Designing an antibody against a Fructobacillus acetyltransferase

A histidine on a helix makes a useful landmark for this site, where the other residues all lie on strands and loops. It belongs to our target, a GNAT family acetyltransferase from Fructobacillus. Our binder is an antibody Fv, a pair of heavy-chain and light-chain variable domains.

Here is the target: MQFISLNQNNHDYWETIYREAFPASERIAFQELKQKAANHDQIKMVVLVDGEQNVGIAYFVDIKEKAFVLYLAVDQSIRGRGIGGQTLSALKDHYPKGIILESESTLEGADNQQQRKARYHFYLKNGFIDTKKITHNMGRDFHLLTTNLACSVADYLSSMKILGQRTSVT

And here is the starting design: VH: QVKLVQSGAEVKKPGASVKVSCKASGYGKRNLVAAWVRQAPGQGLEWIGEINVGDDTTNYAQKFQGRATMTADTSTSTVYMELSSLRSEDTAVYYCAREDQLRKTLDVWGQGTTVTVSS VL: DIQMTQSPSSLSASVGDRVTITCQASQDIINRLNWYQQKPGKAPKLLIYYADTLKSGVPSRFSGSGSGTDYTFTISSLQPEDIATYYCQQYLSYPWTFGGGTKVEIK

Computed backbone of the complex, before any changes:
């Protein structure tokens, strides 16, 4: 699986998958994401490619051998069940010192509680560890997950600052 | 496994042109960014330019602007570099290399193509 | 164009010696610098990217450091297989440019 930078031939694909995967109320504007990635070499905006097939998108902060992943979405038109796991495996290969991400909190009864639990367990099944830290941003609480406990809260906070996002950790 | 395989050695006269090929395997047909780098005998590395097959854009070092032309044939996963109006100082080994699009590194290199310009 | 001045142009050292190569950019390149190794008759090989980050599989005796305009490549304990020419390369802006190279030999 390869990570292909946003370009003139794939940006429509990226935007399409992005709009399909994330509700409008939760999206940073596509043009803002594009501008931030163009202005910050640590921000990576990529199409995920398996052979010649586009299989998804990612938006993340490169911290050398670590990464903080803000958006990750598999192309729902792809029927293979292993694409999500293959994507996380590819990220771990590129970032051997660890991947950091947020999964919506499973600690309260939410309308989408089953989806939150399924996503949380999907990450644990794919080698993520719950740091036991809770993050708060955009009016929501998240579990802070990582593939390597050497990834620090400072790594997370610096990544959110680069992304221009306010956050707190407890 | 990603591989770059270049065309064979060339002998040319001054004023001629040369077209070197670089065939990629293990890549999607439009996912390649290929750089061309040359090395004259006993000299250092010199970046000629690059082609992004994903959007058909090229960048050339000013020294080669107007003489170097980079193209791609996506049906064969092959990129080309053509150098015109050859001079004896164009005698060099010519490399193609893949640019990693995350890290901006030349992380996969072809074996090199020797071009000799002599009268 | 960003000029890369690499020094020394050649050096000779004994096995086990610390070897240091420097690269100076004509402007701040904000750590956008790679180091390559080229053995005789072979294509170059990436060792270090983003000034100080080792590529996976590269021996830990290799290291990079520096910032701004001044960058350093170090072999902590020279080995016989390290006989090669080493190049820095900037990727801040087009055209990408290489240093002149440093030929490393064993005494």
């Amino acid at each position: 699986m390869q990570f292909i930078s946003l370009n003139q031939n794939n940006h429509d694909y990226w935007e399409t998958i992005y709009r399909e995967a994330f509700p409008a109320s939760e999206r940073i504007a596509f043009q803002e994401l594009k501008q931030k990635a163009a202005n910050h070499d640590q921000i990576k905006m990529v199409v995920l490619v398996d052979g010649e097939q586009n299989v998804g998108i990612a938006y993340f902060v490169d911290i050398k051998e670590k990464a903080f992943v803000l958006y990750l979405a598999v192309d729902q038109s792809i029927r293979g069940r292993g694409i999500g796991g293959q994507t996380l495996s590819a990220l771990k290969d590129h970032y051997p010192k660890g991947i950091i991400l947020e999964s919506e909190s499973t600690l309260e009864g939410a309308d989408n509680q089953q989806q939150r639990k399924a996503r949380y367990h999907f990450y644990l099944k794919n080698g993520f560890i719950d740091t036991k830290k809770i993050t708060h941003n955009m009016g929501r609480d998240f579990h802070l997950l990582t593939t390597n406990l050497a990834c620090s809260v400072a790594d997370y906070l610096s990544s959110m600052k680069i992304l221009g996002q306010r956050t707190s950790v407890t | 496994q990603v591989k770059l395989v270049q065309s064979g050695a060339e002998v040319k006269k001054p004023g001629a042109s040369v077209k070197v090929s670089c065939k990629a395997s293990g890549y999607g047909k439009r996912n390649l960014v290929a750089a061309w780098v040359r090395q004259a005998p006993g000299q250092g590395l010199e970046w000629i330019g690059e082609i992004n097959v994903g959007d058909d854009t090229t960048n050339y070092a000013q020294k080669f602007q107007g003489r170097a032309t980079m193209t791609a044939d996506t049906s064969t996963s092959t990129v080309y570099m053509e150098l015109s109006s050859l001079r004896s100082e164009d005698t060099a080994v010519y490399y193609c290399a893949r640019e990693d699009q995350l890290r901006k590194t030349l992380d996969v290199w072809g074996q090199g193509t020797t071009v000799t310009v002599s009268s | 164009d960003i000029q890369m001045t690499q020094s020394p142009s050649s050096l000779s050292a004994s096995v086990g010696d610390r070897v240091t190569i420097t690269c100076q950019a004509s402007q701040d390149i904000i750590n956008r610098l790679n180091w390559y190794q080229q053995k005789p008759g072979k294509a170059p090989k990436l060792l270090i990217y983003y000034a100080d980050t080792l590529k996976s599989g590269v021996p830990s005796r290799f290291s990079g450091s520096g910032s701004g305009t001044d960058y350093t490549f170090t072999i902590s304990s020279l080995q016989p297989e390290d006989i090669a020419t080493y190049y820095c390369q900037q990727y801040l802006s087009y055209p990408w440019t290489f240093g002149g190279g440093t030929k490393v030999e064993i005494k």

Residues are numbered sequentially along each chain, with no antibody numbering scheme. Every structure and outcome we discuss is computed, and none has been confirmed by experiment. In each round, a script makes one or more swaps in the running best, and we compare the result with that design.

We begin with heavy-chain R103K, in CDR-H3, which is predicted to destabilize the complex. Lysine keeps the positive charge but gives up arginine's broad guanidinium group. Neither design can be placed reliably on the target, so we have no contacts to explain the loss, and the starting design stays.

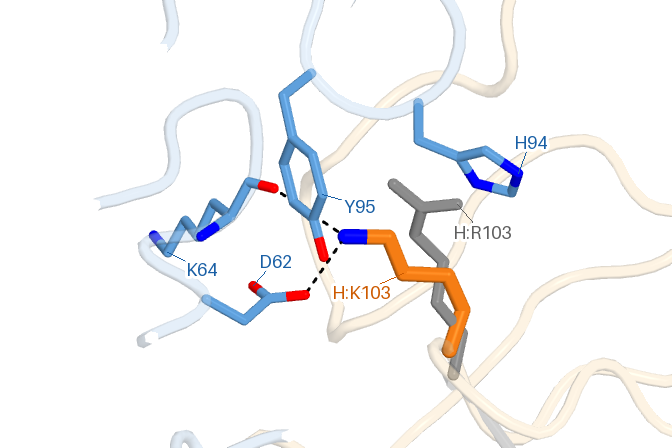
Heavy-chain R103K is shown with the old side chain in gray, the new one in orange, and target Asp62, Lys64, His94 and Tyr95 in blue. These views use one predicted model apiece and draw its polar contacts as dashes; a bond that most other predictions lack is treated as absent in the text.

Next is heavy-chain G28T, in CDR-H1, which decreases the predicted affinity. A flexible glycine becomes a branched, more restrictive residue. The binding position remains uncertain, and so does the cause. We keep glycine.

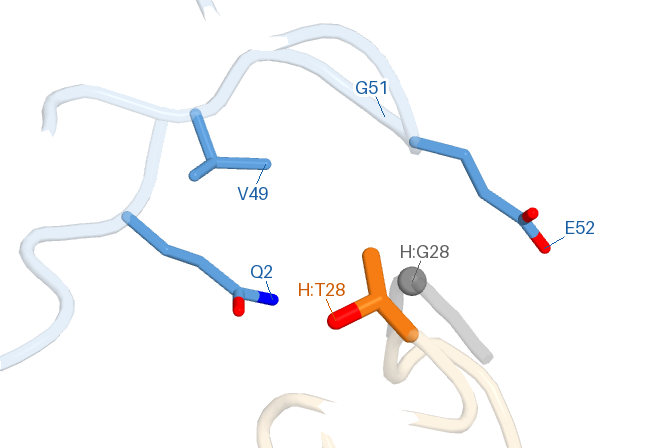
Heavy-chain G28T appears with target Gln2, Val49, Gly51 and Glu52.

Round three brings light-chain N31D, in CDR-L1, and what it does to modelled binding is strengthen it greatly. An amide becomes a negatively charged carboxylate of similar size, and the antibody now takes up a definite position. Yet the new aspartate makes no consistent contact with the target. Longer-range electrostatics may contribute, but that is an inference. This becomes the running best.

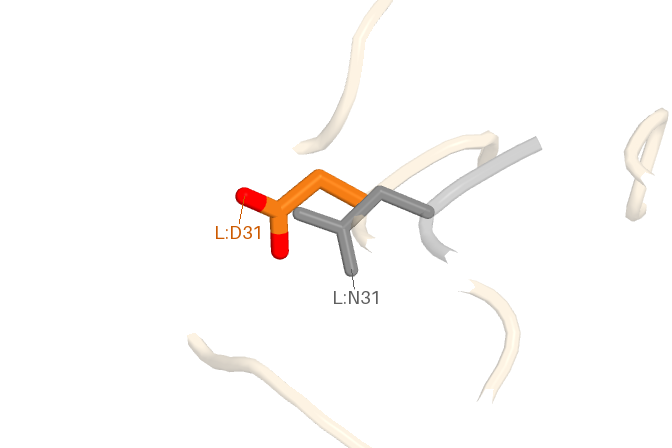
Light-chain N31D is shown, with no target residue near enough to draw.

Round four combines heavy-chain L102D/R103K with light-chain R32T/Y49R, and the predicted outcome is a much less stable complex. Look at what the old residues do. In CDR-H3, heavy-chain Leu102 rests against target Phe3, Lys44, Phe60 and His94, and its backbone hydrogen-bonds to Lys44. Heavy-chain Arg103 forms a salt bridge with target Asp62 and hydrogen-bonds to the backbone of Lys64 and His94. Light-chain Arg32, in CDR-L1, pairs with target Asp41, while light-chain Tyr49, in the framework, has no lasting contact.

After the swaps, the binding position is uncertain again. Putting a charge among aromatic rings and removing the partner of Asp41 are both plausible causes, but we cannot separate the swaps. We drop the whole set.

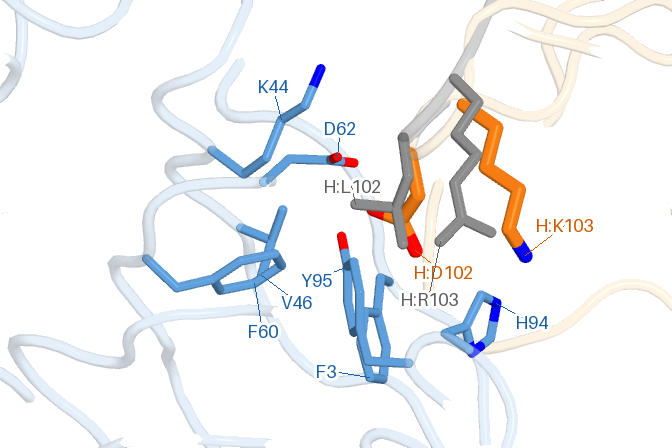
Heavy-chain L102D/R103K is laid onto the earlier design's pose, among target residues including Phe3, Lys44, Phe60, Asp62 and His94.

Now take light-chain Y50V, in CDR-L2, which lowers the computed affinity. Both tyrosine and valine lie against target Lys64, though the ring probably offers the long lysine more surface. Elsewhere, heavy-chain Tyr27 gains a hydrogen bond to target Gln2 and light-chain Asp31 meets Lys64, but light-chain Asp52 comes close to target Glu65. Repulsion between those acids may add to the cost. Tyrosine stays.

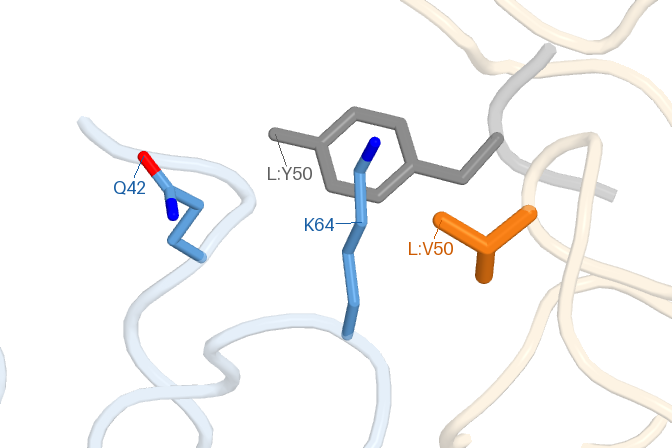
Light-chain Y50V appears with target Gln42 and Lys64.

Round six is heavy-chain R103N, which leaves predicted binding about as it is. The short, neutral asparagine loses the salt bridge to target Asp62 and the hydrogen bonds to the backbone of Lys64 and His94, with nothing steady in their place. The contacts do not explain why this costs so little, which warns us against assuming that every salt bridge is valuable. The running best keeps arginine.

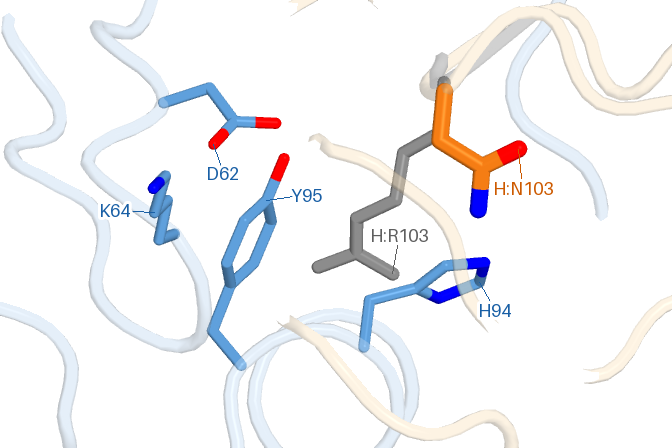
Heavy-chain R103N appears with target Asp62, Lys64, His94 and Tyr95.

With light-chain K55E, in CDR-L2, the modelled complex becomes more stable. Neither side chain holds a contact with the target, although heavy-chain Asp55, over in CDR-H2, gains a hydrogen bond to the backbone of target Gln8. The charge reversal may act indirectly, through overall electrostatics or a small shift in how the antibody sits. We carry it forward.

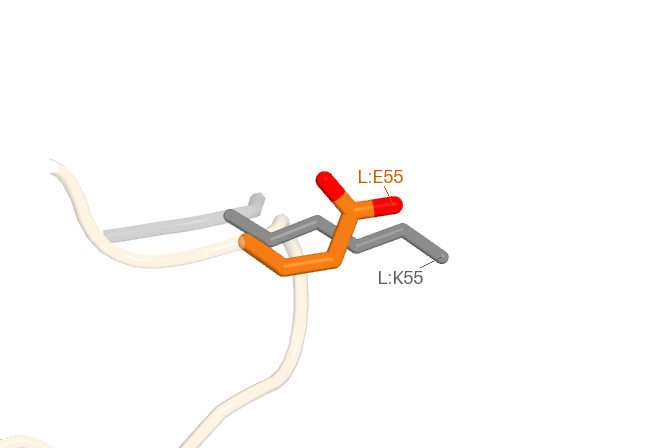
Light-chain K55E is shown, with no target residue within drawing range.

Round eight, heavy-chain R103I, decreases the expected affinity. In the running best, arginine hydrogen-bonds to the backbone of target His94. Isoleucine's side chain cannot do that, and it finds no stable contact. Heavy-chain Lys29 and Asp55 also lose their packing against target Glu52 and Gln8, respectively. Light-chain Asp31 gains a salt bridge to target Lys64, but light-chain Asp52 again approaches the like-charged Glu65. Since asparagine is tolerated here, polarity may matter. We keep arginine.

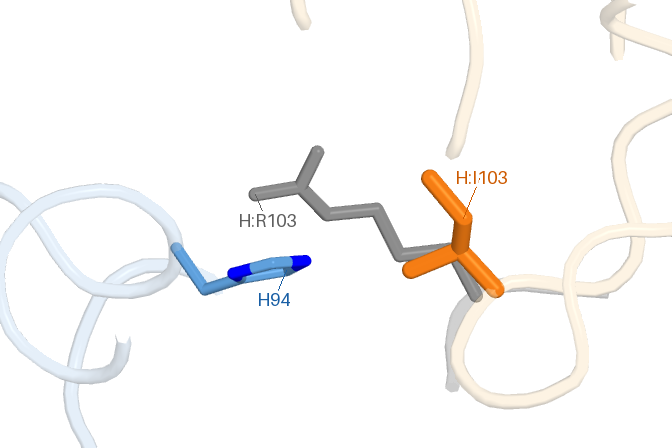
Heavy-chain R103I appears with target His94.

Then comes light-chain D31Y, which weakens predicted binding sharply. The aspartate only grazes target Lys64, and tyrosine makes no persistent contact, so direct contacts hardly account for so large an effect. But aspartate has now far outperformed both asparagine and tyrosine, which suggests that a negative charge near that lysine is useful. Aspartate stays.

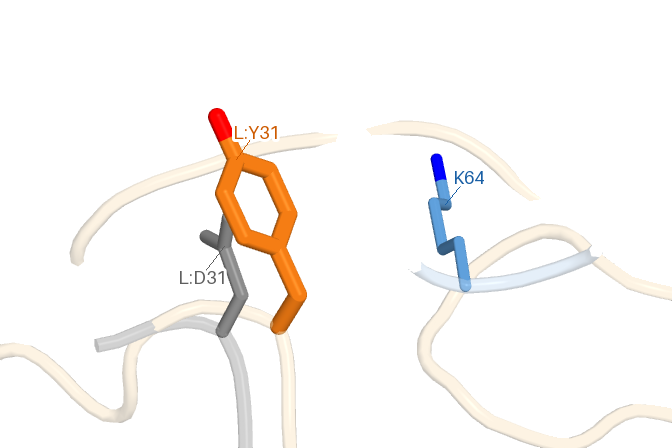
Light-chain D31Y appears with target Lys64.

In round ten, heavy-chain G28A leaves the computed stability of the complex essentially unchanged. Glycine brushes target Gln2, Gly51 and Glu52, while alanine brushes only Gln2. With contact this light, an added methyl group seems to have little to gain or disturb. The running best keeps glycine.

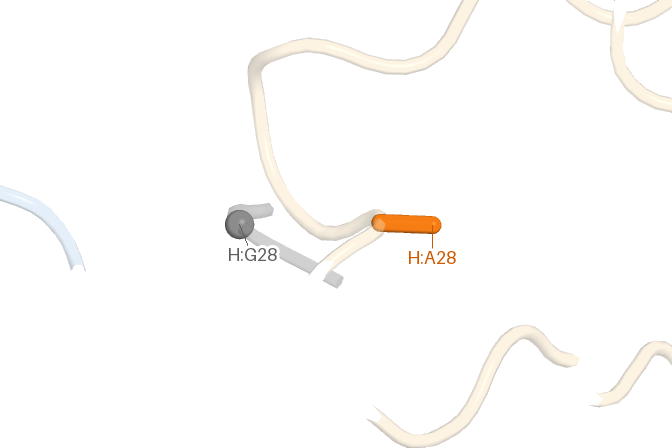
Heavy-chain G28A is shown with the old binder laid onto the new pose and no target residue close enough to draw.

Back in CDR-L2, light-chain T53V increases the predicted affinity. Threonine sits against target Glu65, whereas valine touches both Lys64 and Glu65. Exchanging a hydroxyl for a methyl preserves the shape and may better suit the hydrocarbon stems of these charged loop residues. Heavy-chain Gln101 loses a backbone hydrogen bond to target Ser5, but the design still becomes the running best.

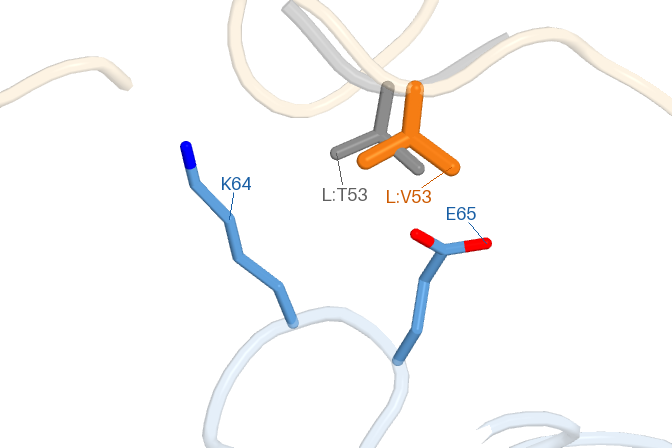
Light-chain T53V appears with target Lys64 and Glu65.

Round twelve is heavy-chain G28T/K29L/D100T/R103K, and together these swaps strengthen modelled binding. In CDR-H1, Thr28 settles against target Glu52, which glycine only skimmed, while Leu29 loses the backbone hydrogen bond that Lys29 made to that glutamate. In CDR-H3, position 100 has no regular contact before or after. Where heavy-chain Arg103 bonded to the backbone of target His94, Lys103 forms a salt bridge with Asp62, hydrogen-bonds to the backbone of Lys64 and leans on Tyr95. Heavy-chain Gln101 also gains a hydrogen bond to target Ser5.

Remember that G28T and R103K each fared worse alone in the starting design. Their surroundings have since changed, and no single swap can take the credit here. All four go forward.

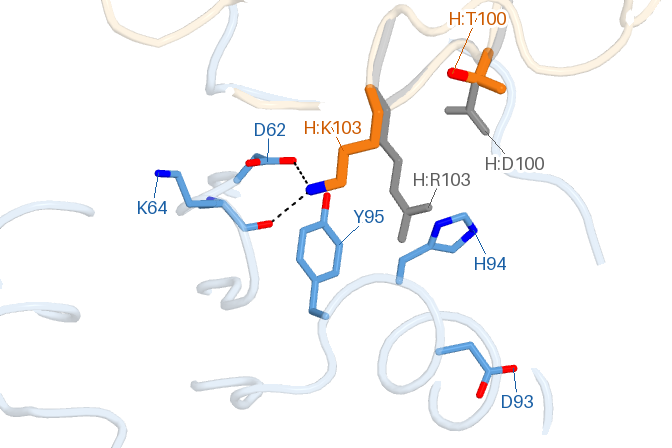
Heavy-chain D100T/R103K appears with target Asp62, Lys64, Asp93, His94 and Tyr95.

Next, heavy-chain K103L is predicted to destabilize the complex severely. Lysine's contacts with target Asp62, Lys64 and Tyr95 disappear, and leucine scarcely reaches His94. Heavy-chain Tyr27 also loses its hydrogen bond to target Gln2, and heavy-chain Thr28 its packing against Glu52. A hydrocarbon side chain seems poorly suited to a spot offering a carboxylate and exposed backbone. Lysine stays.

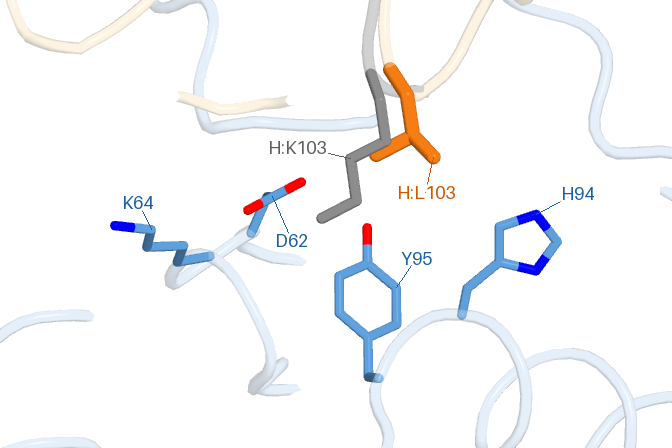
Heavy-chain K103L appears with target Asp62, Lys64, His94 and Tyr95.

At the same position, heavy-chain K103W greatly decreases the computed affinity. Tryptophan does lie against target His94 and Tyr95, but it gives up the bonds to Asp62 and Lys64. Its bulk may also disturb its neighbor, since heavy-chain Leu102 loses its packing against target Phe60 and His94. Heavy-chain Thr28 likewise comes off target Glu52. New packing by heavy-chain Gln101 on target Ser5 and light-chain Asp31 on target Lys64 does not compensate, and we keep lysine.

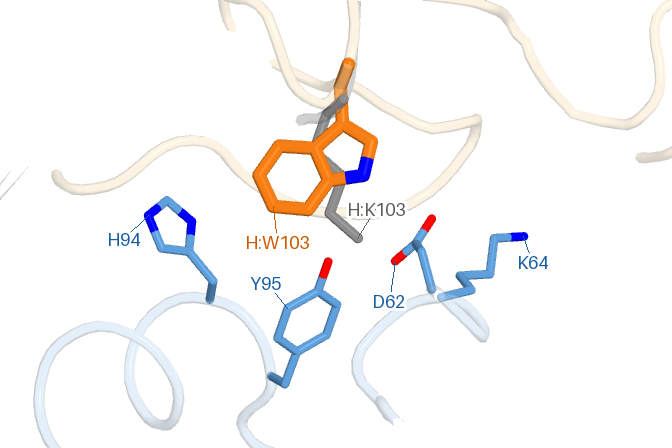
Heavy-chain K103W appears with target Asp62, Lys64, His94 and Tyr95.

Round fifteen is heavy-chain L102W, and what it does to predicted binding is weaken it. Tryptophan retains leucine's contacts with target Phe3 and His94 and the backbone hydrogen bond to Lys44, but trades packing against Lys44 and Phe60 for Tyr95. The surrounding interface shifts too. Heavy-chain Arg30 and Arg98 reach target Asn9 and Gln2, respectively, and heavy-chain Gly54 now bonds to the backbone of Asn9. Meanwhile, heavy-chain Thr28 loses its contact with target Glu52, and heavy-chain Gln101 its hydrogen bond to Ser5. The smaller leucine probably fits this patch better, and it stays.

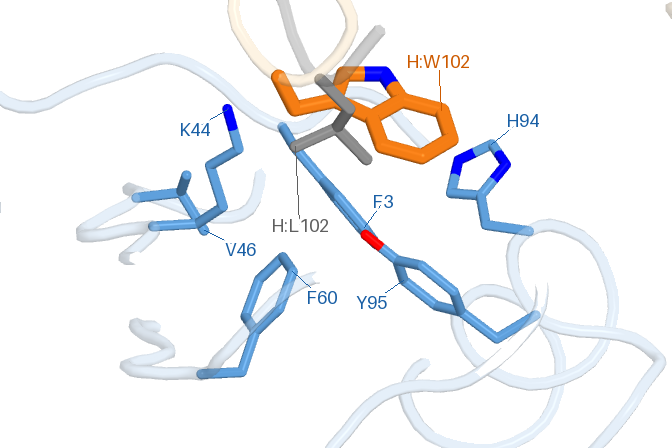
Heavy-chain L102W appears with target Phe3, Lys44, Val46, Phe60, His94 and Tyr95.

The best design overall is therefore the one from round twelve, carrying heavy-chain G28T/K29L/D100T/R103K and light-chain N31D/T53V/K55E. It is predicted to bind far better than the start, with a confidently modelled interface.

Here is its sequence: VH: QVKLVQSGAEVKKPGASVKVSCKASGYTLRNLVAAWVRQAPGQGLEWIGEINVGDDTTNYAQKFQGRATMTADTSTSTVYMELSSLRSEDTAVYYCARETQLKKTLDVWGQGTTVTVSS VL: DIQMTQSPSSLSASVGDRVTITCQASQDIIDRLNWYQQKPGKAPKLLIYYADVLESGVPSRFSGSGSGTDYTFTISSLQPEDIATYYCQQYLSYPWTFGGGTKVEIK

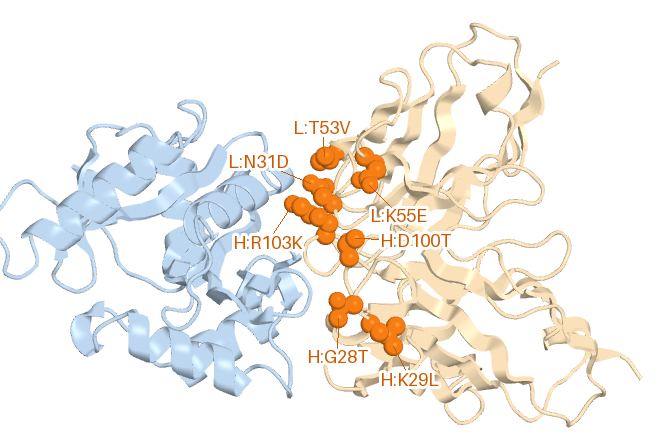
The whole final complex shows the target in pale blue and the binder in pale orange, with side chains that differ from the start as orange spheres.

So what does this target want? In CDR-H3, the predictions favor a medium-sized hydrophobic residue beside a polar one. Heavy-chain Leu102 covers target Phe3, Lys44, Phe60 and His94, while heavy-chain Lys103 reaches Asp62, Lys64 and Tyr95. Supporting contacts run from heavy-chain Tyr27, Asn31, Gly54, Asp55 and Gln101 to the target's N-terminal strand and loop, and from heavy-chain Thr28 to target Glu52.

On the light-chain side, the predictions favor acids and close packing around target Lys64. In the final model, light-chain Asp31 and Asp52 form salt bridges with it, while Tyr50 and Val53 lie against it. Light-chain Arg32 pairs with target Asp41, and glutamate is preferred to lysine at light-chain position 55, even without direct contact.

The predictions argue against hydrophobic side chains at heavy-chain position 103, and against tryptophan at 102, where aspartate is also suspect but was never tried alone. They also argue against shrinking light-chain Tyr50 to valine or giving up the negative charge of light-chain Asp31.